The site on the ubiquitin-conjugating enzyme Ubc7/UbcP3 posed a mixed chemical problem. Greasy side chains on its strands lay among flanking helices, acidic groups and loops with exposed backbone, so a binder had to cover nonpolar surface while still giving polar atoms partners. The starting design was a helical minibinder of 94 residues. Every structure and outcome described here was computed from models of the two proteins together, and none was measured.

Target sequence: MYRKSNSAALKRLMTEYKELTINAPEGITAGPISEDNFFEWEALIAGPDGTPYEGGIFSATITFPKDYPLNPPEMRFTCPIFHPNGEDPNMYESSSERWSPVQSVEKILLSVISMIAEPNDESGANIDACKLWREDRDAFNRIVRENVCKTLDL

Starting binder sequence: MSEEELKNEKLIKSLVILLKFYLRVHKSYNKMYDSLKNGDFDFDEDDLIDRLKVMKKQLKKVKKKIEKYLKTAEKLKVEGNDEFEKVYEEYKKV

Structure prediction before any mutation:
Amino acid sequence: MYRKSNSAALKRLMTEYKELTINAPEGITAGPISEDNFFEWEALIAGPDGTPYEGGIFSATITFPKDYPLNPPEMRFTCPIFHPNGEDPNMYESSSERWSPVQSVEKILLSVISMIAEPNDESGANIDACKLWREDRDAFNRIVRENVCKTLDL
Amino acid sequence: MSEEELKNEKLIKSLVILLKFYLRVHKSYNKMYDSLKNGDFDFDEDDLIDRLKVMKKQLKKVKKKIEKYLKTAEKLKVEGNDEFEKVYEEYKKV
Repeated sequence: MYRKSNSAALKRLMTEYKELTINAPEGITAGPISEDNFFEWEALIAGPDGTPYEGGIFSATITFPKDYPLNPPEMRFTCPIFHPNGEDPNMYESSSERWSPVQSVEKILLSVISMIAEPNDESGANIDACKLWREDRDAFNRIVRENVCKTLDL
Repeated sequence: MSEEELKNEKLIKSLVILLKFYLRVHKSYNKMYDSLKNGDFDFDEDDLIDRLKVMKKQLKKVKKKIEKYLKTAEKLKVEGNDEFEKVYEEYKKV
């Protein structure tokens, strides 16, 4: 019995999974979580060094469209993160607004790490976090440290 | 809560996240391995084998992270919570 080759989207995702596993960027672990659905992944993102997120591991789901990479995936943190751009289901929007098929999951995750370390406070989804980031950085950092556990429990 | 208590809680919650990820991938690996062994799959066999190899490598890397975090928790004498103890017992069985 001859089995048919995987779809182009699946072949692209398998290539990206292999690359992310073998040559993972620092602080990133990502891959499919179910044998039945290669189009849904979990990403584990280490809090960037030199930030109040340092030492924490943050989880997110990534859902790929069936026509990937023609359209971008959707990424959502599995729990809220206290961050000027956090709690937005499309937290990567500033990096994915100009999606093109030559981009990758790795590039999206690197953009998320960059945004965690250097927030875009002009259009933040979390207004309270944006205000603290701009006006009282010490209070922001204290709340992040306190709320790593809260974000996991909420 | 003191800075030390917050740091310990961050460590335990990170361990829970890592352990749950490991267990999900491990369960998926075993199901796919059984599918390969039984010939019960719709995928190209070579692609299935390659996927299993990548999953095994990922499990090894995640396990190294878990061991590093466990060593830190032991050194600092951090107490686990109920969620950690439940998931860690599952992890030890695999």

All swaps were made in the binder, and each candidate was built from and compared with the running best, initially the starting design.

## Candidate 1

Asp42 to Glu, in a loop, and Gln58 to His, in the second helix, together ranked lower. Asp42 had formed a salt bridge with the target's Arg3, which the longer Glu only grazed. Gln58 had lain against the target's Tyr17 and hydrogen-bonded to both it and the Ala30 backbone. His kept the Tyr17 contacts but traded Ala30 for Thr29, while the binder's Lys65 lost its own bond to Thr29. Either swap could have been costly, and neither was kept.

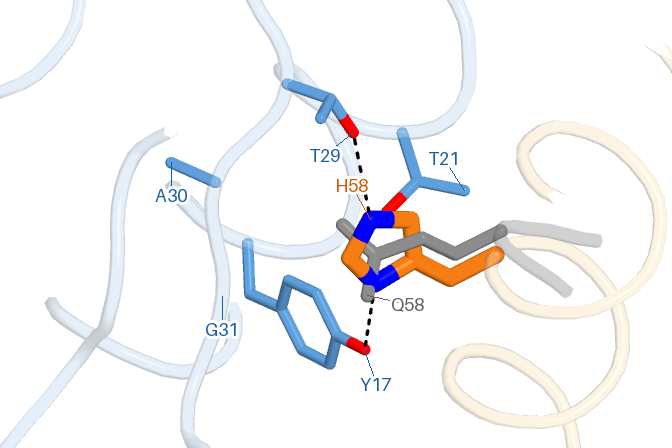
Gln58 to His near the target's Tyr17, Thr29 and Ala30, with the old side chain gray, the new one orange and target residues blue. Throughout, dashed lines are the polar contacts of just the one model drawn; some don't hold up in repeat predictions, and the text doesn't count them.

## Candidate 2

The calculation strongly disfavored Ser28 to Met with Gln58 to Ile. It gave no reliable placement of the binder, leaving only the old contacts to reason from. Ser28, in the first helix, had touched the target's Ser34 and hydrogen-bonded to the Glu35 backbone. Both swaps put a nonpolar side chain where a polar one had been bonding, possibly stranding target atoms without partners.

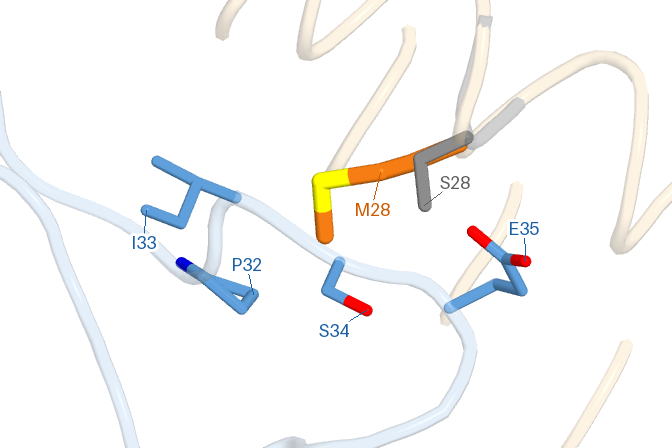
Ser28 to Met, laid onto the earlier pose, beside the target's Pro32, Ile33, Ser34 and Glu35.

## Candidate 3

Gln58 to Tyr with Val62 to Thr ranked far lower, and the binder's position became uncertain. Val62, one helical turn past Gln58, had only brushed the target's Thr29. A large ring may have fitted poorly where the amide had bridged the target's Tyr17 and Ala30, though Thr62 could also have weakened the helix.

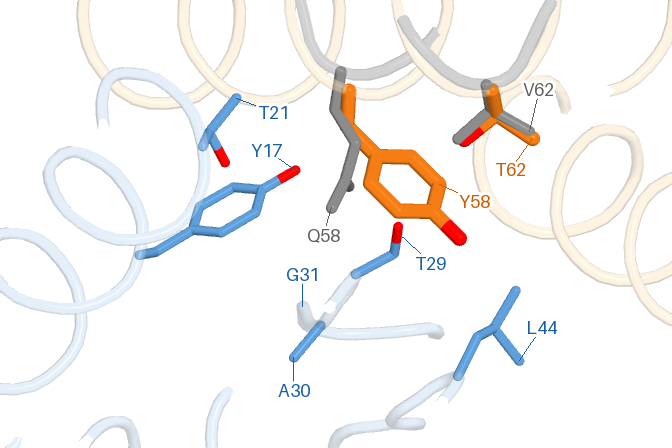
Gln58 to Tyr and Val62 to Thr, overlaid on the earlier pose, near the target's Tyr17, Thr29 and Ala30.

## Candidate 4

Pairing Ser28 to Asn with Gln58 to Arg was heavily disfavored. The binder adopted a different pose, with Asn28 against the target's Thr21 and Arg58 in a salt bridge with its Glu26. That new charge pair evidently did not make up for leaving the original arrangement.

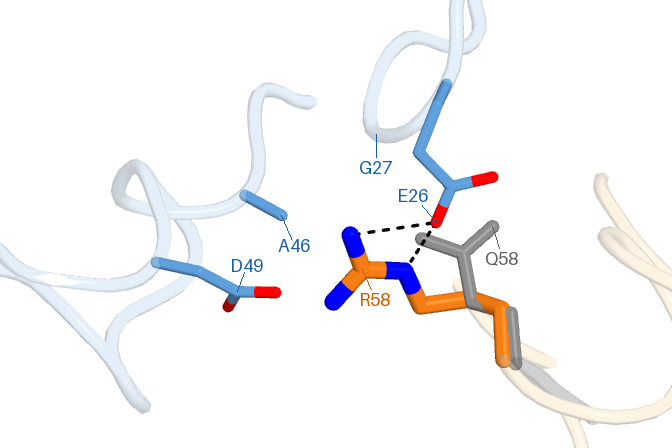
Gln58 to Arg, with the old binder laid onto the new pose, near the target's Glu26, Gly27, Ala46 and Asp49.

## Candidate 5

Lys31 to Glu and Asp47 to Gln sent the ranking sharply lower, with no dependable complex. Lys31, late in the first helix, had formed a salt bridge with the target's Glu35, so reversing its charge plausibly turned attraction into repulsion. Asp47, in the second helix, had rested against the target's Met14, and its share of the loss could not be separated.

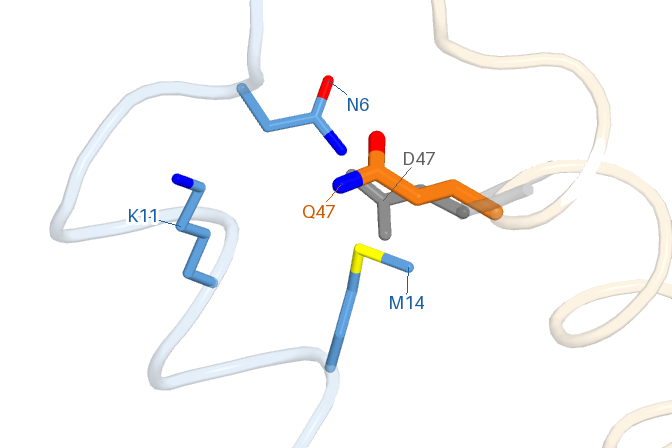
Asp47 to Gln, superimposed on the earlier pose, near the target's Asn6, Lys11 and Met14.

## Candidate 6

With Val25 to Ala and Asp44 to Phe, the candidate ranked much lower and lacked a convincing pose. Val25, in the first helix, had just reached the target's Pro32, and the loop residue Asp44 had skimmed its Lys4 and Ser5. Such faint contacts did not explain the drop, which may have involved the binder's own fold.

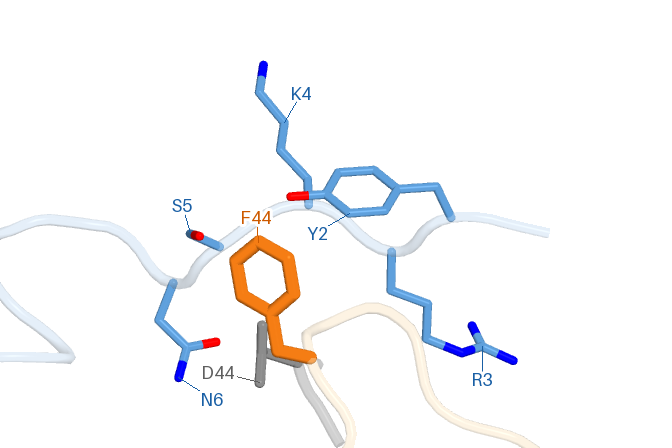
Asp44 to Phe, placed on the earlier pose, beside the target's Arg3, Lys4 and Ser5.

## Candidate 7

Lys13 to Ala with Phe21 to Tyr, both in the first helix, was strongly disfavored. No trustworthy pose emerged. Lys13 had hydrogen-bonded to the target's Cys149 backbone, leaned on Leu152 and formed a salt bridge with Asp153, all beyond the reach of Ala. Phe21 had covered the target's Thr29, Glu42 and Leu44, where an added hydroxyl might have lacked room or a partner.

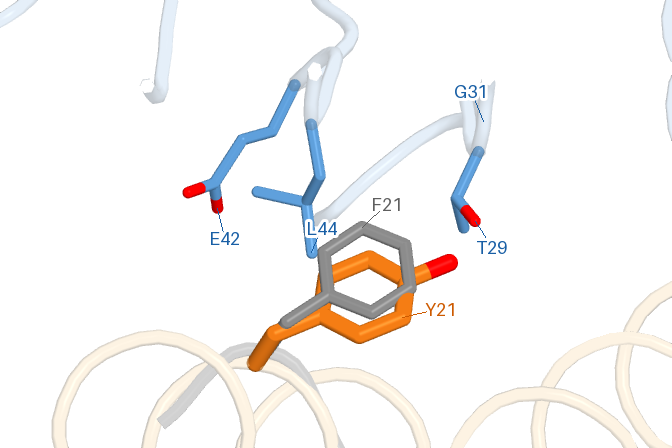
Phe21 to Tyr, laid onto the earlier pose, by the target's Thr29, Glu42 and Leu44.

## Candidate 8

A much lower rank followed Ile17 to Tyr and Val54 to Ile, and the docking was unresolved. Ile17, in the first helix, had nestled among the target's Leu44, Ile57 and Leu152. Val54, in the second, had fitted against the target's Tyr17, Lys18 and Thr21. Both swaps added bulk at existing contacts, so crowding was one possible cause.

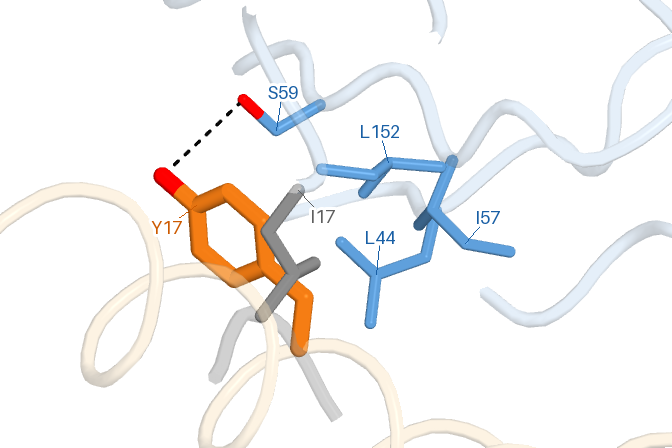
Ile17 to Tyr among the target's Leu44, Ile57, Ser59 and Leu152.

## Candidate 9

Ile17 to Leu with Leu18 to Ile also ranked far lower, without a well-defined complex. Leu18 had made only glancing contact with the target's Leu44. These swaps preserved size and greasiness and merely moved a branch point in each side chain. Together with the previous candidate, this suggested that the nonpolar patch was sensitive to shape, although position 17 was never changed alone.

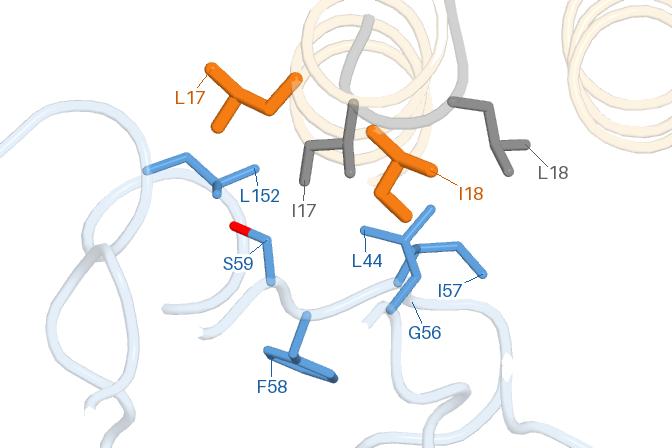
Ile17 to Leu and Leu18 to Ile, overlaid on the earlier pose, near the target's Leu44, Ile57 and Leu152.

## Candidate 10

The calculation heavily disfavored Phe41 to Tyr with Gln58 to Asn and could not place the binder with confidence. Phe41, in a loop, had had no consistent target contact. Asn retained the amide of Gln58 but was one carbon shorter, perhaps too short to span the target's Tyr17 and Ala30. All five replacements of Gln58 had ranked lower, each alongside another swap, hinting that both its length and its bonding pattern mattered.

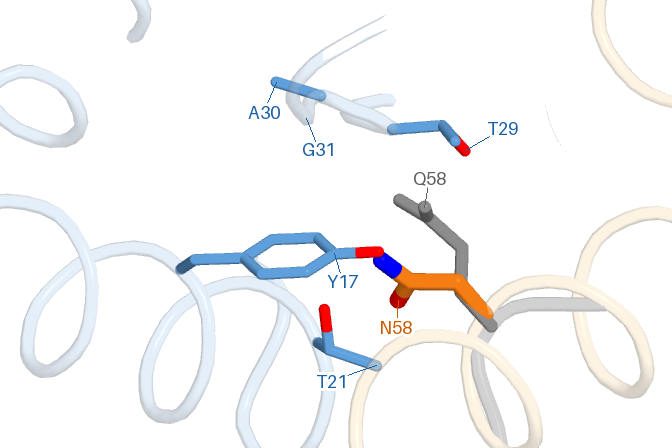
Gln58 to Asn, superimposed on the earlier pose, near the target's Tyr17, Thr29 and Ala30.

## Candidate 11

Lys10 to Asn and Gly39 to Leu ranked far lower. Lys10, early in the first helix, had hydrogen-bonded to the target's Glu54 backbone and lain along Gly55, Gly56 and Val148. In a shifted pose, Asn bonded to the Gly55 backbone and kept Val148, while the binder's Tyr69 left the target's Ile57. Position 39 made no lasting target contact in either form, but losing a flexible glycine may have strained its loop.

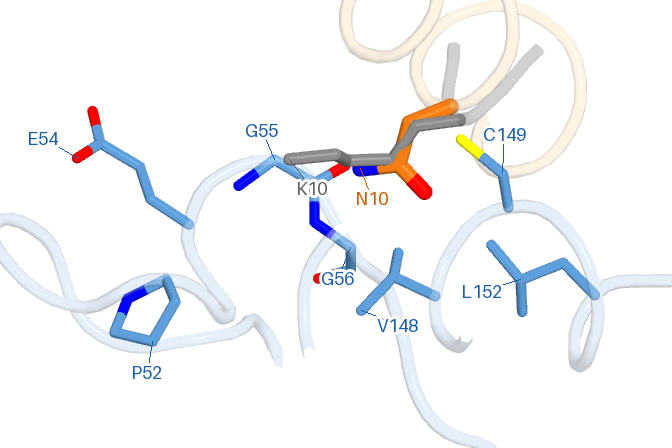
Lys10 to Asn near the target's Glu54, Gly55, Gly56 and Val148.

## Candidate 12

Lys10 to Thr combined with Ser28 to Gln was strongly disfavored, and no credible pose was found. Thr was much shorter than the Lys that had reached the target's Glu54, while Gln needed more room than Ser beside the target's Ser34 and Glu35. The pair could not be disentangled, but this was the third steep drop involving a larger residue at position 28.

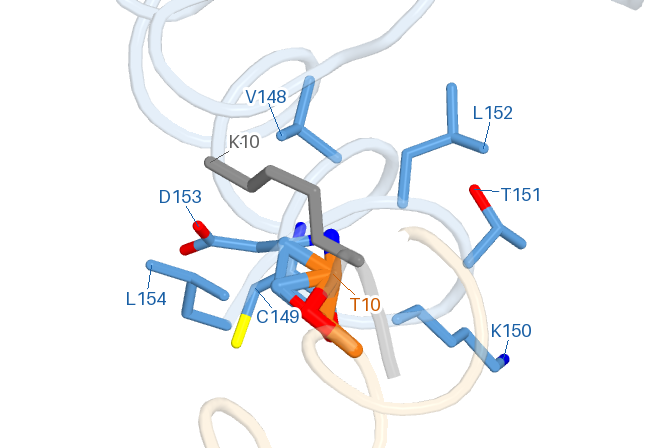
Lys10 to Thr near the target's Val148, Cys149, Leu152 and Asp153.

## Candidate 13

Gly39 to Gln with Phe41 to Tyr ranked much lower, leaving the binding mode unsettled. Neither loop residue had touched the target consistently, so the contacts offered no explanation. Both positions had featured in earlier steep drops, and the loop may have helped to hold the first two helices in register.

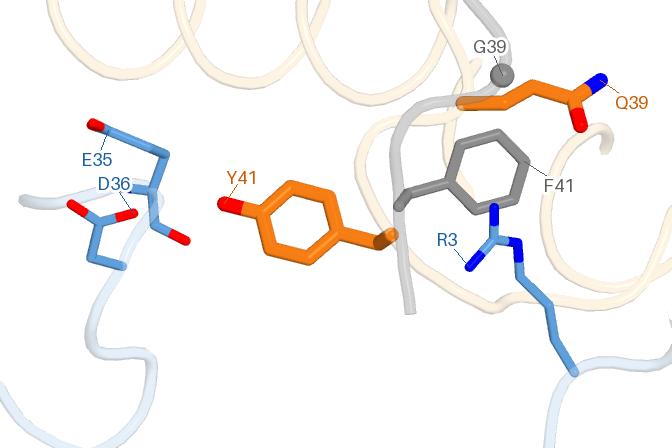
Gly39 to Gln and Phe41 to Tyr, laid onto the earlier pose, near the target's Arg3, Glu35 and Asp36.

## Candidate 14

Leu6 to Met with Lys65 to Phe ranked higher and became the running best. Leu6, early in the first helix, had touched the target's Glu146, whereas Met made no persistent contact. In the second helix, Phe65 gave up the hydrogen bond from Lys to the target's Thr29 and lightly met Glu26, Gly27 and Ala46.

The pose shifted, adding hydrogen bonds from the binder's Lys10 to the target's Pro52 backbone and from Ser28 to Glu35, but loosening contacts with the target's Val148, Cys149 and Leu152. The gain may have come from this reseating, since neither new side chain made strong contacts. Both swaps were carried forward.

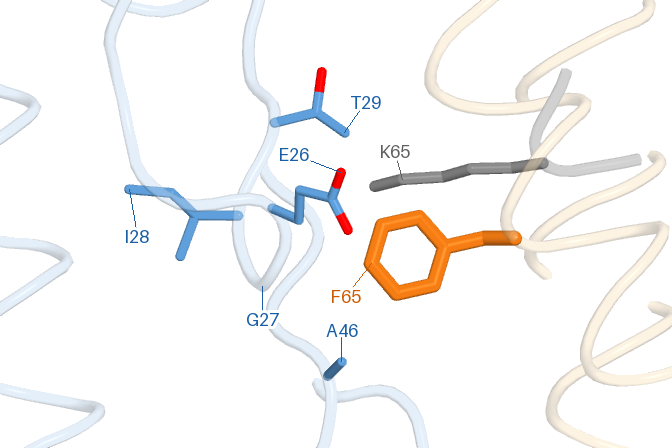
Lys65 to Phe beside the target's Glu26, Gly27, Thr29 and Ala46.

## Candidate 15

Glu9 to Thr with Lys10 to Thr was favored over the new running best, and both swaps were kept. Glu9 had only grazed the target's Pro84, whereas Thr9 sat against Cys149. Thr10 gave up the bonds from Lys to the target's Pro52 and Glu54 backbones and met Val148. As the pose shifted again, the binder's Met1 reached the target's Cys149, and Met6 reached Arg145 and Glu146.

The compact, partly nonpolar threonines probably let the first helix settle against this target helix. Lys10 to Thr had also appeared in the strongly disfavored candidate 12, so its effect apparently depended on the accompanying swaps.

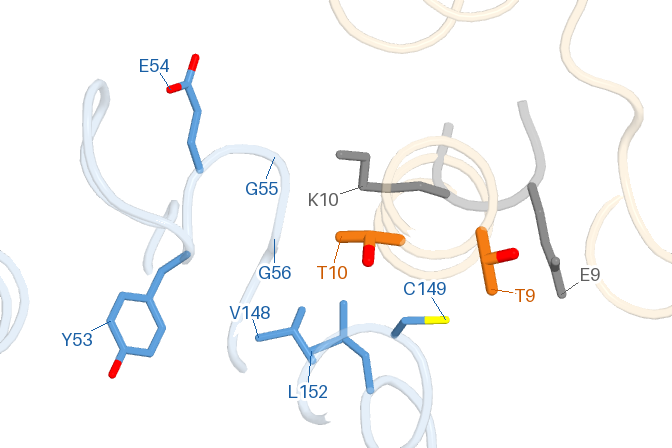
Glu9 to Thr and Lys10 to Thr near the target's Glu54, Gly55, Val148 and Cys149.

## The overall best

Candidate 15 was the best design, carrying Leu6 to Met, Glu9 to Thr, Lys10 to Thr and Lys65 to Phe. It ranked far higher than the start, and its interface was predicted with confidence.

Final binder sequence: MSEEEMKNTTLIKSLVILLKFYLRVHKSYNKMYDSLKNGDFDFDEDDLIDRLKVMKKQLKKVKKFIEKYLKTAEKLKVEGNDEFEKVYEEYKKV

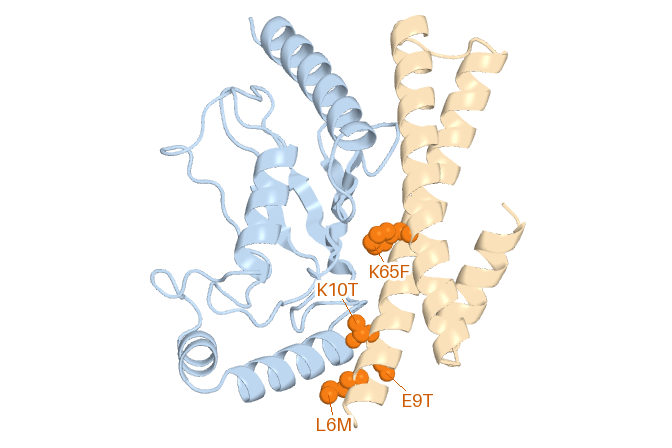
The whole final complex, with the target pale blue, the binder pale orange and the side chains that differ from the start as orange spheres.

## What the target wanted

The predictions favored a nonpolar center, with the binder's Ile17 and Phe21 over the target's Leu44 and its neighbors, and a compact Val54 against the target's Tyr17 and Thr21. Polar binder residues ringed it. Gln58 bonded to the target's Tyr17, Thr29 and Ala30, Lys13 to backbone at Cys149 and Lys150, and a small Ser28 to Glu35. The binder's Arg24 and Lys31 supplied positive charge for the target's Glu42 and Glu35.

The gains came at the edges, always from paired swaps. The favored design set Met6, Thr9 and Thr10 against the target's helix from Arg145 to Cys149, and laid Phe65 over the target's Glu26 and Gly27.

Within the limits of paired swaps, the predictions argued against replacing Gln58, enlarging Ser28, reshaping the nonpolar center, stripping the positive charge from Lys13 or Lys31, and altering the binder's loop at Gly39 and Phe41, even though those two residues made no steady contact with the target.